The target in these notes was an SCP2 domain-containing protein from Motiliproteus, a member of a family best known for binding lipids. The surface to be covered posed a mixed chemical problem. Its middle was greasy, rich in methionine, with leucine and one exposed phenylalanine. Around that lay lysines, which carry positive charge, and a short acidic stretch, which carries negative charge. A binder had to bury nonpolar side chains in the middle while placing its charges sensibly at the rim.

Everything said here about structure and binding was presumably a reasonable guess from a structure prediction model; none of it was measured.

Target sequence: MSQIRALFENLESRFKPSASTDLTAVFQYQLKEGEHFHFDINNGQCTLGEGIHESPSVTMKMKFDTLKKLSNGELDGMKALMFGKLKVSGDMMLASRLPHLFPLKR

Starting binder: DEEIEAFKVLPYMLKNPKLKKALEKKQKEMQQEVKERIERGDDDDTEDEIYDKVYDRHYLPFYKKAKKRYDRENA

Backbone model:
Amino acid sequence: MSQIRALFENLESRFKPSASTDLTAVFQYQLKEGEHFHFDINNGQCTLGEGIHESPSVTMKMKFDTLKKLSNGELDGMKALMFGKLKVSGDMMLASRLPHLFPLKR
Amino acid sequence: DEEIEAFKVLPYMLKNPKLKKALEKKQKEMQQEVKERIERGDDDDTEDEIYDKVYDRHYLPFYKKAKKRYDRENA
Repeated sequence: MSQIRALFENLESRFKPSASTDLTAVFQYQLKEGEHFHFDINNGQCTLGEGIHESPSVTMKMKFDTLKKLSNGELDGMKALMFGKLKVSGDMMLASRLPHLFPLKR
Repeated sequence: DEEIEAFKVLPYMLKNPKLKKALEKKQKEMQQEVKERIERGDDDDTEDEIYDKVYDRHYLPFYKKAKKRYDRENA
């Protein structure tokens, strides 16, 4: 729990407000380990929440190990999708915004 | 930027039944090839390098064809 939440808190700290101008969306993460988190993005602000949001805009499903690799740039998102390590439902085009919203540089 | 563009083309491929079937077949082939290479340990490649090579050999050419069609239809 704390390790997973800590990773999401680290992601939240990397949020780039200028990439979210005029964006209102909920990015839902569902981990195979049974923990879930979401980012509620509202016009330059990002709020980390625990659990499953009532109305997510896009949902990403993966193992925590996959999330770690994506967050540190070791795994490309499209490669994760093509090899079945990441599943995306909802607005797939919103998912394409994630690298700009949360720059993945170490 | 390449990753972002790929995420835009994916919904287009999924809406077209022929492209969807071709994509699903390609995914299965790629997953099987990666599994076989990892299990055999044929070379000094890391797991990530194996994924990269299989992706570049199989998916990237398929994606480039689909992207050209997408750009024409959605430009």

The starting binder was a small protein of three helices. Helix 1 laid Phe7, Lys8 and Leu10 over the target's Met78, Leu81, Met92, Met93 and Ser96. Helix 2 brought Gln27 to the target's Met82, and Met30, Gln31 and Val34 to its Phe83. Helix 3 added Tyr51, Val54, Tyr55 and Tyr59 around the same phenylalanine and its neighbors, and Asp52 formed a salt bridge with the target's Lys79. One feature looked awkward: the binder's Glu3 sat near the target's Asp76, negative beside negative.

Each mutant below was built on the parent, meaning the best design so far. Each carried two substitutions at once, so a result belonged to the pair unless something else separated them.

The first mutant combined Ala6 to Met with Leu14 to Tyr, both in helix 1. In the parent, Ala6 only grazed the target's Met78, and Leu14 only grazed its Met92. When introduced into this binder, the pair was predicted to have no real effect on binding to the target, and the parent stayed. Both new side chains did make fuller contact, Met6 with Met78 and Tyr14 with Met92, but the binder's Phe7 lost its own contact with Met92. The gain and the loss may have roughly cancelled.

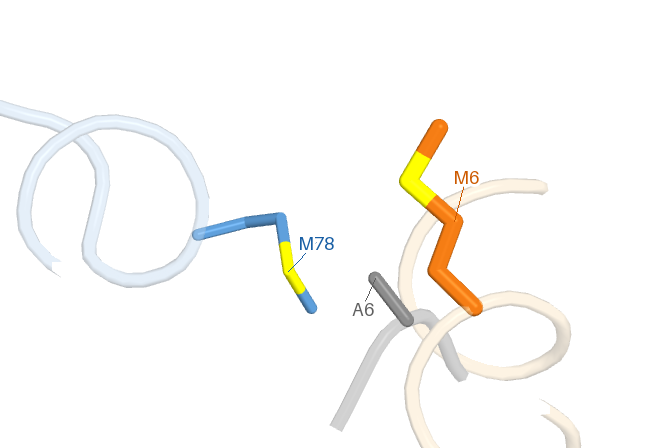
Ala6 to Met in the binder, with the old side chain in gray, the new one in orange and the target's Met78 in blue. Here and below, any dashes link polar atoms that lie close in one sampled model; some don't hold up in repeat predictions, and the text doesn't count them.

The second mutant changed helix 3: Tyr51 to Trp and Val54 to Thr. Tyr51 had packed against the target's Phe83 and Lys85 and hydrogen-bonded to Lys85, while Val54 had packed against Phe83. For this binder, the two together were predicted to hinder binding, and the parent was retained. Trp51 kept Phe83 but lost Lys85, and Thr54 held no steady contact. A likely reason is that threonine, being more polar than valine, suited the greasy phenylalanine less well, though the tryptophan may have contributed.

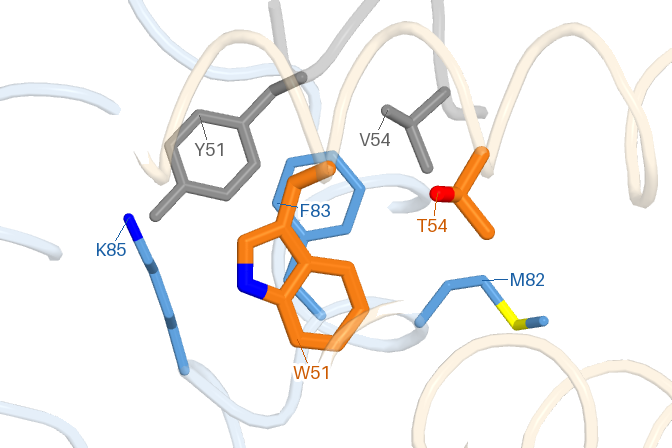
Tyr51 to Trp and Val54 to Thr, shown with the target's Met82, Phe83 and Lys85.

Next came Asp1 to Gln, in the loop at the binder's start, with Tyr55 to Met in helix 3. Asp1 had only brushed the target's His100. Tyr55 had been far busier, touching Met78, Lys79, Met82 and Phe83. The Asp1 to Gln, Tyr55 to Met variant was dropped; it was predicted to bind the target worse. Neither new side chain could be placed with confidence. Methionine is nonpolar but has no aromatic ring, and that ring was probably what let one residue serve four neighbors.

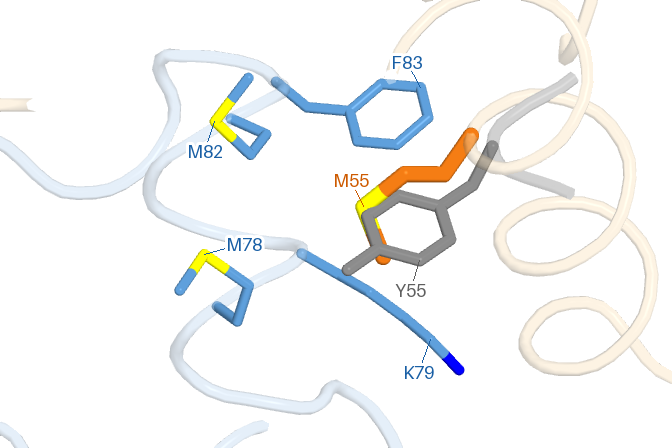
Tyr55 to Met, shown with the target's Met78, Lys79, Met82 and Phe83.

The following mutant paired Phe7 to Tyr in helix 1 with Met30 to Tyr in helix 2. Phe7 had packed against the target's Met78, Leu81, Met92 and Ser96, and Met30 against its Phe83. Consider this pair, which was predicted to worsen binding by a large margin; the parent was unchanged. Both tyrosines lost any dependable position. One plausible reading is that a bulky, rigid ring could not replace the slim, flexible methionine at position 30, but this mutant alone could not say which substitution did the harm.

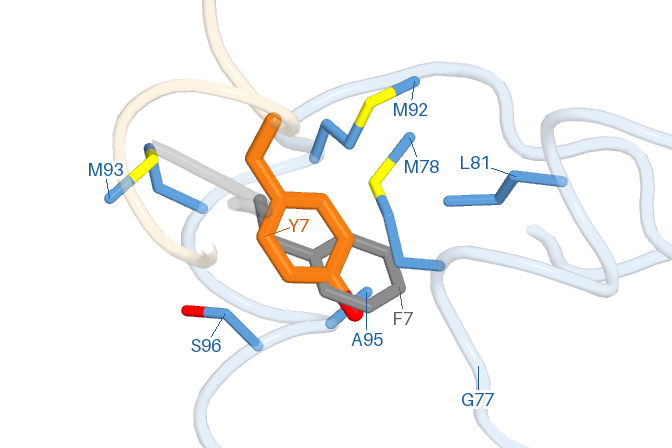
Phe7 to Tyr, shown with the target's Gly77, Met78, Leu81, Met92, Met93, Ala95 and Ser96.

The next mutant lay at the edge, with Ile4 to Glu in helix 1 and Glu47 to Asp in helix 3. Ile4 made slight contact with the target's Ser96 and His100, and Glu47 made slight contact with its Lys69. In silico, these changes were predicted not to alter affinity for the target, so the parent stood. Glu4 touched the same two residues just as lightly, while the shorter Asp47 no longer reached the target steadily. Neither position seemed to carry much of the interface in this parent.

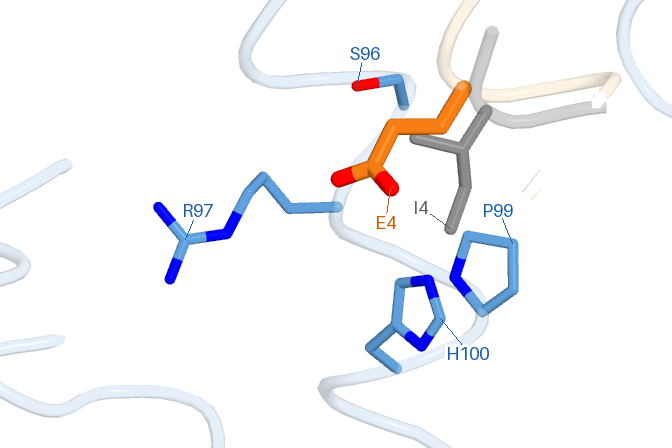
Ile4 to Glu, shown with the target's Ser96, Arg97, Pro99 and His100.

Position 7 was tested again, now with Phe7 to Trp, alongside Met30 to Val. The old contacts were those already described: Phe7 on Met78, Leu81, Met92 and Ser96, and Met30 on Phe83. Due to this pair, the interaction was predicted to be undermined, and the parent was kept. Yet Trp7 touched everything Phe7 had and added the target's Gly77, Val88 and Ala95, while Val30 still met Phe83. The contacts do not explain the result, a useful reminder that more contact does not always bring better predicted binding.

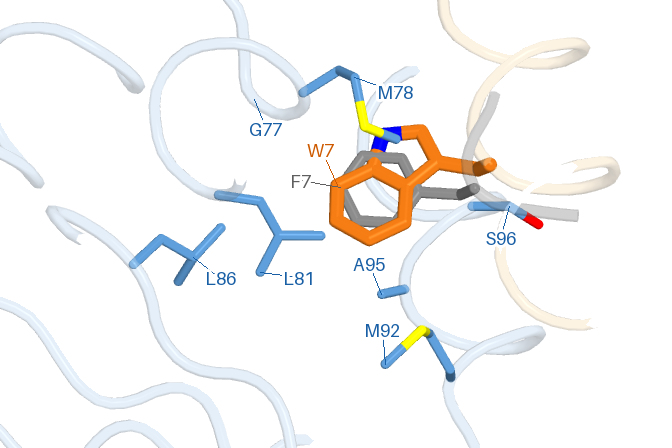
Phe7 to Trp, shown with the target's Gly77, Met78, Leu81, Leu86, Met92, Ala95 and Ser96.

The next mutant joined Phe7 to Asn with Tyr55 to Leu, altering two aromatic residues that both touched the target's Met78. When introduced into this binder, the pair was predicted to impair binding to the target, leaving the parent in place. Neither Asn7 nor Leu55 settled into a reliable position. Asparagine is small and polar, a poor match for a methionine-rich surface, and leucine, like methionine before it, lacked the ring of Tyr55.

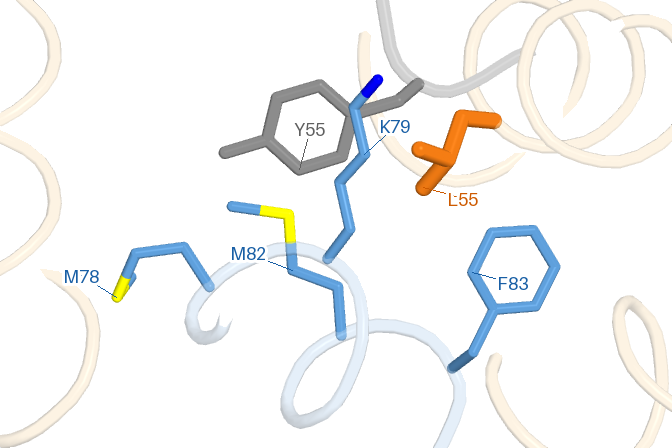
Tyr55 to Leu, shown with the target's Met78, Lys79, Met82 and Phe83.

Then came Gln27 to Pro in helix 2 and Glu47 to Lys in helix 3. Gln27 had rested on the target's Met82, and Glu47 had lightly touched its Lys69. For this binder, the combination was predicted to hinder binding, and it was not carried forward. Neither new residue was confidently placed. Proline tends to disrupt a helix when placed within one, which is the simplest suspect, although a lysine facing the target's lysine would not have helped either.

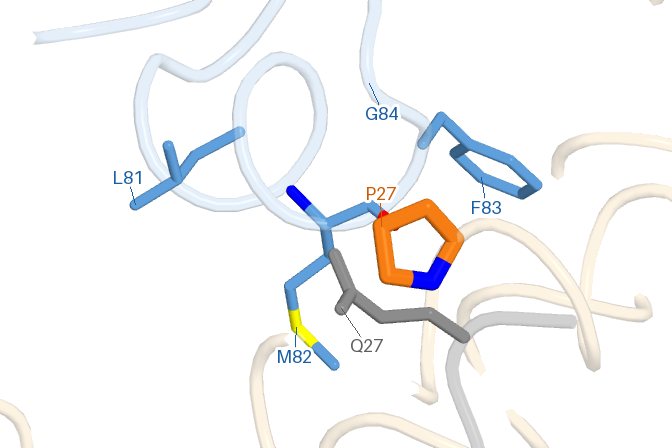
Gln27 to Pro, shown with the target's Leu81, Met82, Phe83 and Gly84.

Another edge mutant carried Ile4 to Ser and Glu47 to Asp. As before, the parent's Ile4 only skimmed the target's Ser96 and His100, and Glu47 its Lys69. The Ile4 to Ser, Glu47 to Asp variant brought no gain and no loss, by prediction, and the parent remained. Ser4 skimmed the same two residues, and Asp47 again had no steady partner. A greasy, an acidic and a small polar residue had now behaved alike at position 4, as expected of a lightly used site.

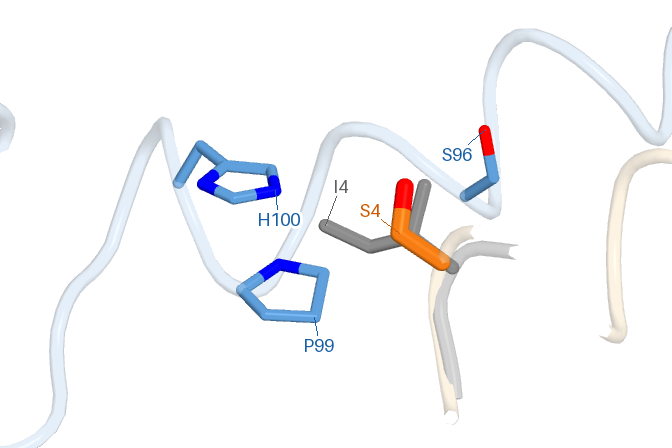
Ile4 to Ser, shown with the target's Ser96, Pro99 and His100.

Asp1 to Glu and Tyr51 to Phe followed. Asp1 barely met the target's His100; Tyr51 packed on Phe83 and Lys85 and hydrogen-bonded to the lysine. Consider this pair, which was predicted to worsen binding, so the parent held. Phe51 still packed on both Phe83 and Lys85, but without a hydroxyl group it could not keep the hydrogen bond. That loss may have mattered in this parent, although Glu1 also lost its faint contact.

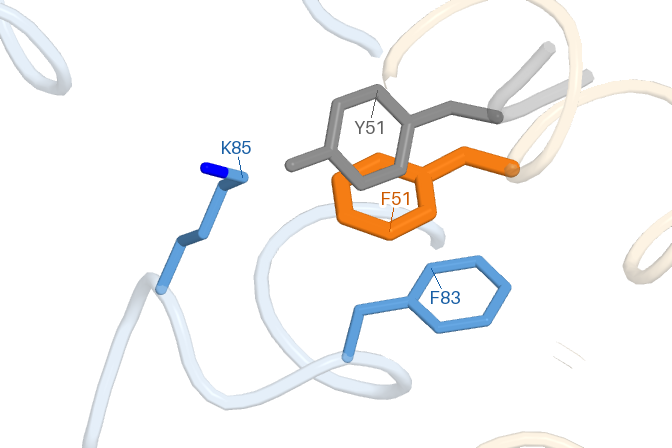
Tyr51 to Phe, shown with the target's Phe83 and Lys85.

The next mutant held Ile4 to Ser again, this time with Gln27 to Met. Ile4 had its usual light touch on the target's Ser96 and His100, and Gln27 its packing on Met82. In silico, the pair was predicted not to alter affinity for the target, and the parent was left as it was. Ser4 now formed a hydrogen bond with His100, and Met27 still packed on Met82. A single polar contact at the rim probably added little.

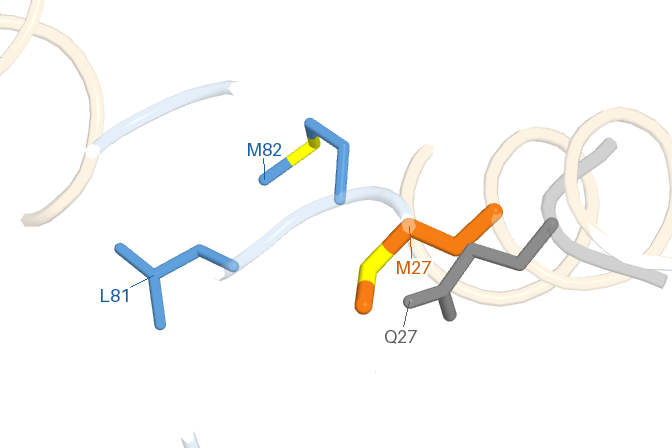
Gln27 to Met, shown with the target's Leu81 and Met82.

Phe7 to Tyr then returned, paired with Asp48 to Leu in helix 3. Phe7 covered the target's Met78, Leu81, Met92 and Ser96, and Asp48 came faintly near its Glu74. Due to this pair, the interaction was predicted to be reinforced, and the mutant became the new parent. Tyr7 kept only Met78 and Ser96, and Tyr51 gave up Lys85, but Leu48 packed on Glu74 and Leu75. Replacing an acidic residue beside the target's own glutamate probably removed a repulsion and gave Leu75 a nonpolar partner. The result also showed that Tyr7 could be tolerated in this pairing, which shifted suspicion for the earlier large loss toward Tyr30.

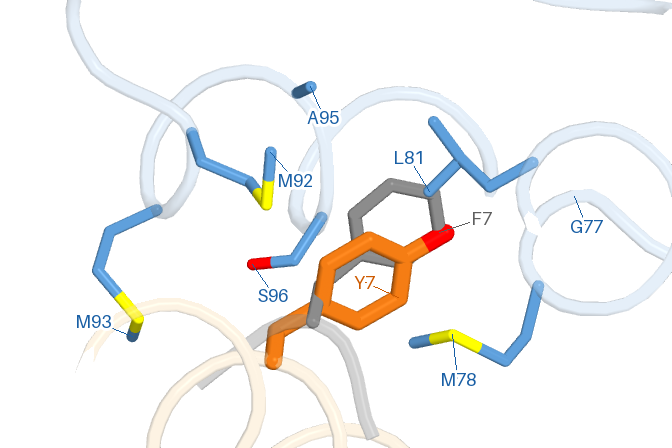
Phe7 to Tyr, shown with the target's Gly77, Met78, Leu81, Met92, Met93, Ala95 and Ser96.

On this new parent, Tyr7 to Thr was combined with Met30 to Lys. Tyr7 had touched the target's Met78 and Ser96, and Met30 its Phe83. When introduced into this binder, the pair was predicted to impair binding to the target, and the parent was kept. Thr7 reached only Met93, and Lys30 found no steady partner. The binder's Gln27 picked up Phe83 and Gly84, but Leu48 lost Leu75 and Tyr55 lost Met78. A charged lysine was probably a poor substitute for methionine against a phenylalanine.

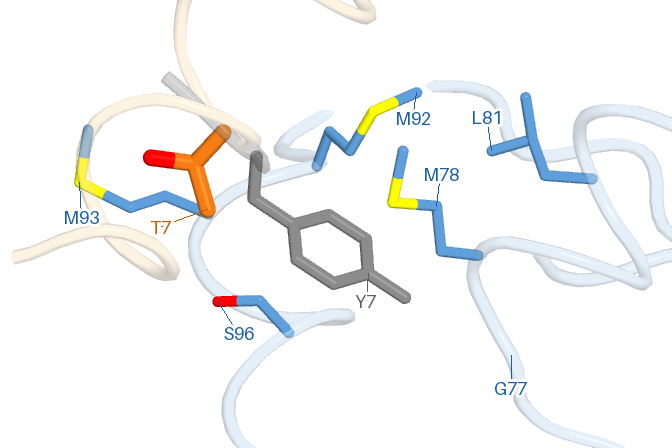
Tyr7 to Thr, shown with the target's Gly77, Met78, Leu81, Met92, Met93 and Ser96.

Leu10 to Ile in helix 1 and Val54 to Ala in helix 3 were both modest-looking changes within nonpolar chemistry. Leu10 packed on the target's Met78, Met82 and Met92, and Val54 on its Phe83. For this binder, the pair was predicted to hinder binding severely, and it was set aside. Neither new side chain had a trustworthy position. Alanine offers less surface than valine, and isoleucine is shaped differently from leucine, so the greasy center may have been less well filled.

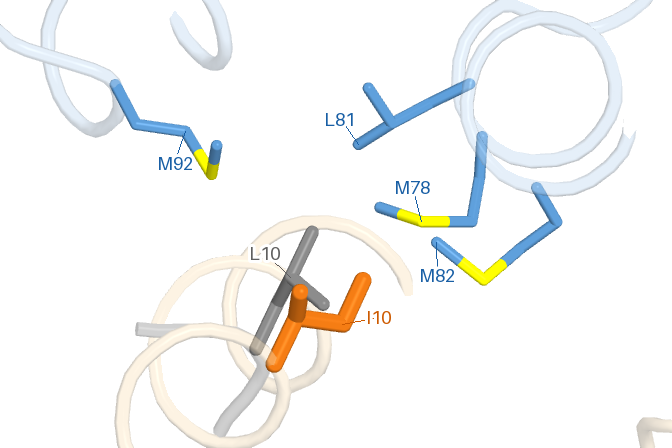
Leu10 to Ile, shown with the target's Met78, Leu81, Met82 and Met92.

Helix 2 was changed twice in the next mutant, with Gln27 to Glu and Met30 to Ile. Gln27 lay on the target's Met82 and Met30 on its Phe83. The Gln27 to Glu, Met30 to Ile variant was dropped; it was predicted to bind the target much worse. Both side chains lost their confident placement. Isoleucine is nonpolar but stiffer than methionine, so flexibility at position 30 may have been important; the new negative charge at 27 could equally have contributed.

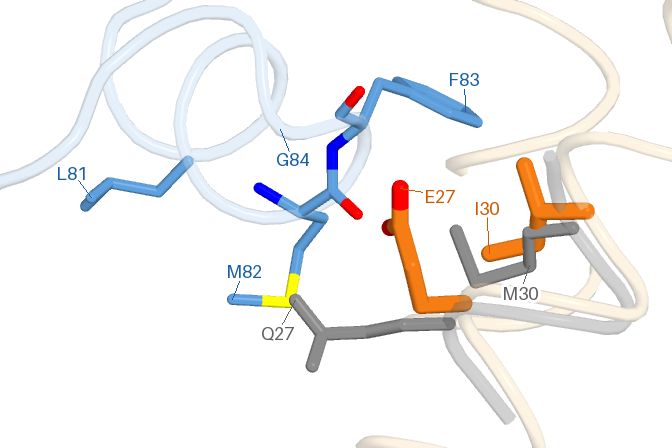
Gln27 to Glu and Met30 to Ile, with the variant laid onto the earlier design's pose, near the target's Leu81, Met82, Phe83 and Gly84.

Gln27 to Lys was then joined to Tyr51 to Ile. Gln27 packed on the target's Met82, while Tyr51, in this parent, packed on Leu75 and Phe83 and no longer engaged Lys85. Consider this pair, which was predicted to improve binding; it became the parent. Lys27 stayed on Met82, and Ile51 packed on Lys79, Phe83 and Lys85. Nearby, the binder's Glu47 formed a salt bridge with Lys85, and Leu48 reached Lys69. The added pairing of opposite charges may have helped, but the two substitutions could not be separated.

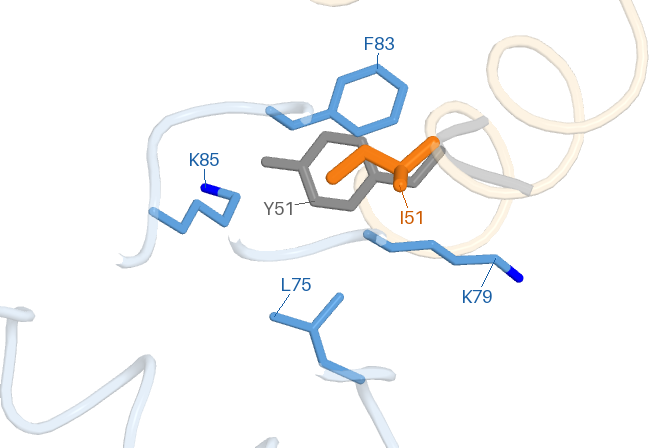
Tyr51 to Ile, shown with the target's Leu75, Lys79, Phe83 and Lys85.

Two helix 1 positions followed: Glu2 to Pro and Pro11 to Val. Neither Glu2 nor Pro11 had a steady contact with the target in the parent. In silico, the pair was predicted to raise affinity for the target by a large margin, and it was carried forward. Val11 now packed on Met92, and Tyr7 gained Met93, while Ile51 let go of Lys85. Pro2 still touched nothing steadily. A nonpolar valine suits a methionine, but these few contacts seem too small to explain so large a change.

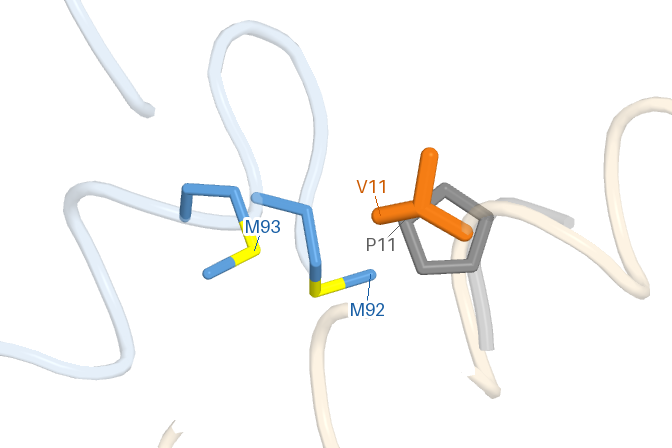
Pro11 to Val, shown with the target's Met92 and Met93.

Glu3 to Gln and Leu48 to Ile made up the next mutant. Glu3 was still the acid near the target's Asp76, and Leu48 packed on Lys69, Glu74 and Leu75. Due to this pair, the interaction was predicted to be essentially undisturbed, and the parent remained. Gln3 lightly touched Ser96 and Pro99, Ile51 regained Lys85, and Ile48 kept only Leu75. Relief from the like charges may have been offset by the contacts lost at position 48.

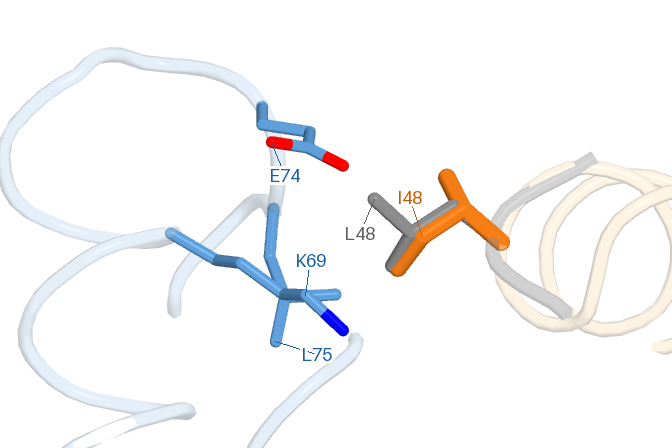
Leu48 to Ile, shown with the target's Lys69, Glu74 and Leu75.

The overall best was therefore the mutant with Glu2 to Pro and Pro11 to Val, built on the earlier Phe7 to Tyr, Asp48 to Leu, Gln27 to Lys and Tyr51 to Ile. It was predicted to bind far better than the starting design, with a confidently modelled interface.

Best design: DPEIEAYKVLVYMLKNPKLKKALEKKKKEMQQEVKERIERGDDDDTELEIIDKVYDRHYLPFYKKAKKRYDRENA

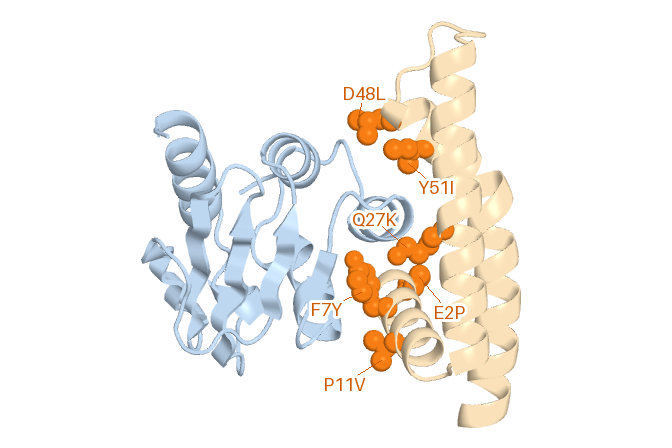
The whole final complex, with the target in pale blue, the binder in pale orange, and the side chains that differ from the start as orange spheres.

What, then, did this target want from a binder? The predictions favored a nonpolar core with well-matched shapes. On helix 1, Leu10 met the target's Met78, Met82 and Met92, and its one replacement, isoleucine, came in a pair with a large predicted loss. Position 7 favored a phenylalanine or tyrosine; tryptophan, asparagine and threonine all appeared in mutants predicted to be weaker, though always with a second change. Valine at 11 belonged to the pair with the largest predicted gain.

Around the target's Phe83, the predictions favored keeping Met30, since tyrosine, valine, lysine and isoleucine each arrived in a losing pair. Val54 and Tyr55 followed the same pattern, and Tyr55 seemed to need its aromatic ring. Position 51 depended on its surroundings: tryptophan and phenylalanine accompanied predicted losses in the first parent, whereas isoleucine accompanied a predicted gain in a later one. Position 27 accepted a long, flexible side chain, glutamine, methionine or lysine, over Met82, but proline and glutamate came with predicted losses.

At the rim, the predictions favored matching charges. Acids suited the target's lysines, as with Asp52 on Lys79 and Glu47 on Lys85, while a nonpolar residue at 48 seemed to suit Leu75 better than an acid beside Glu74. Position 4 hardly mattered. The things to avoid were polar or charged replacements in the greasy center, proline within helix 2, and the assumption that more contacts must mean a better predicted binder.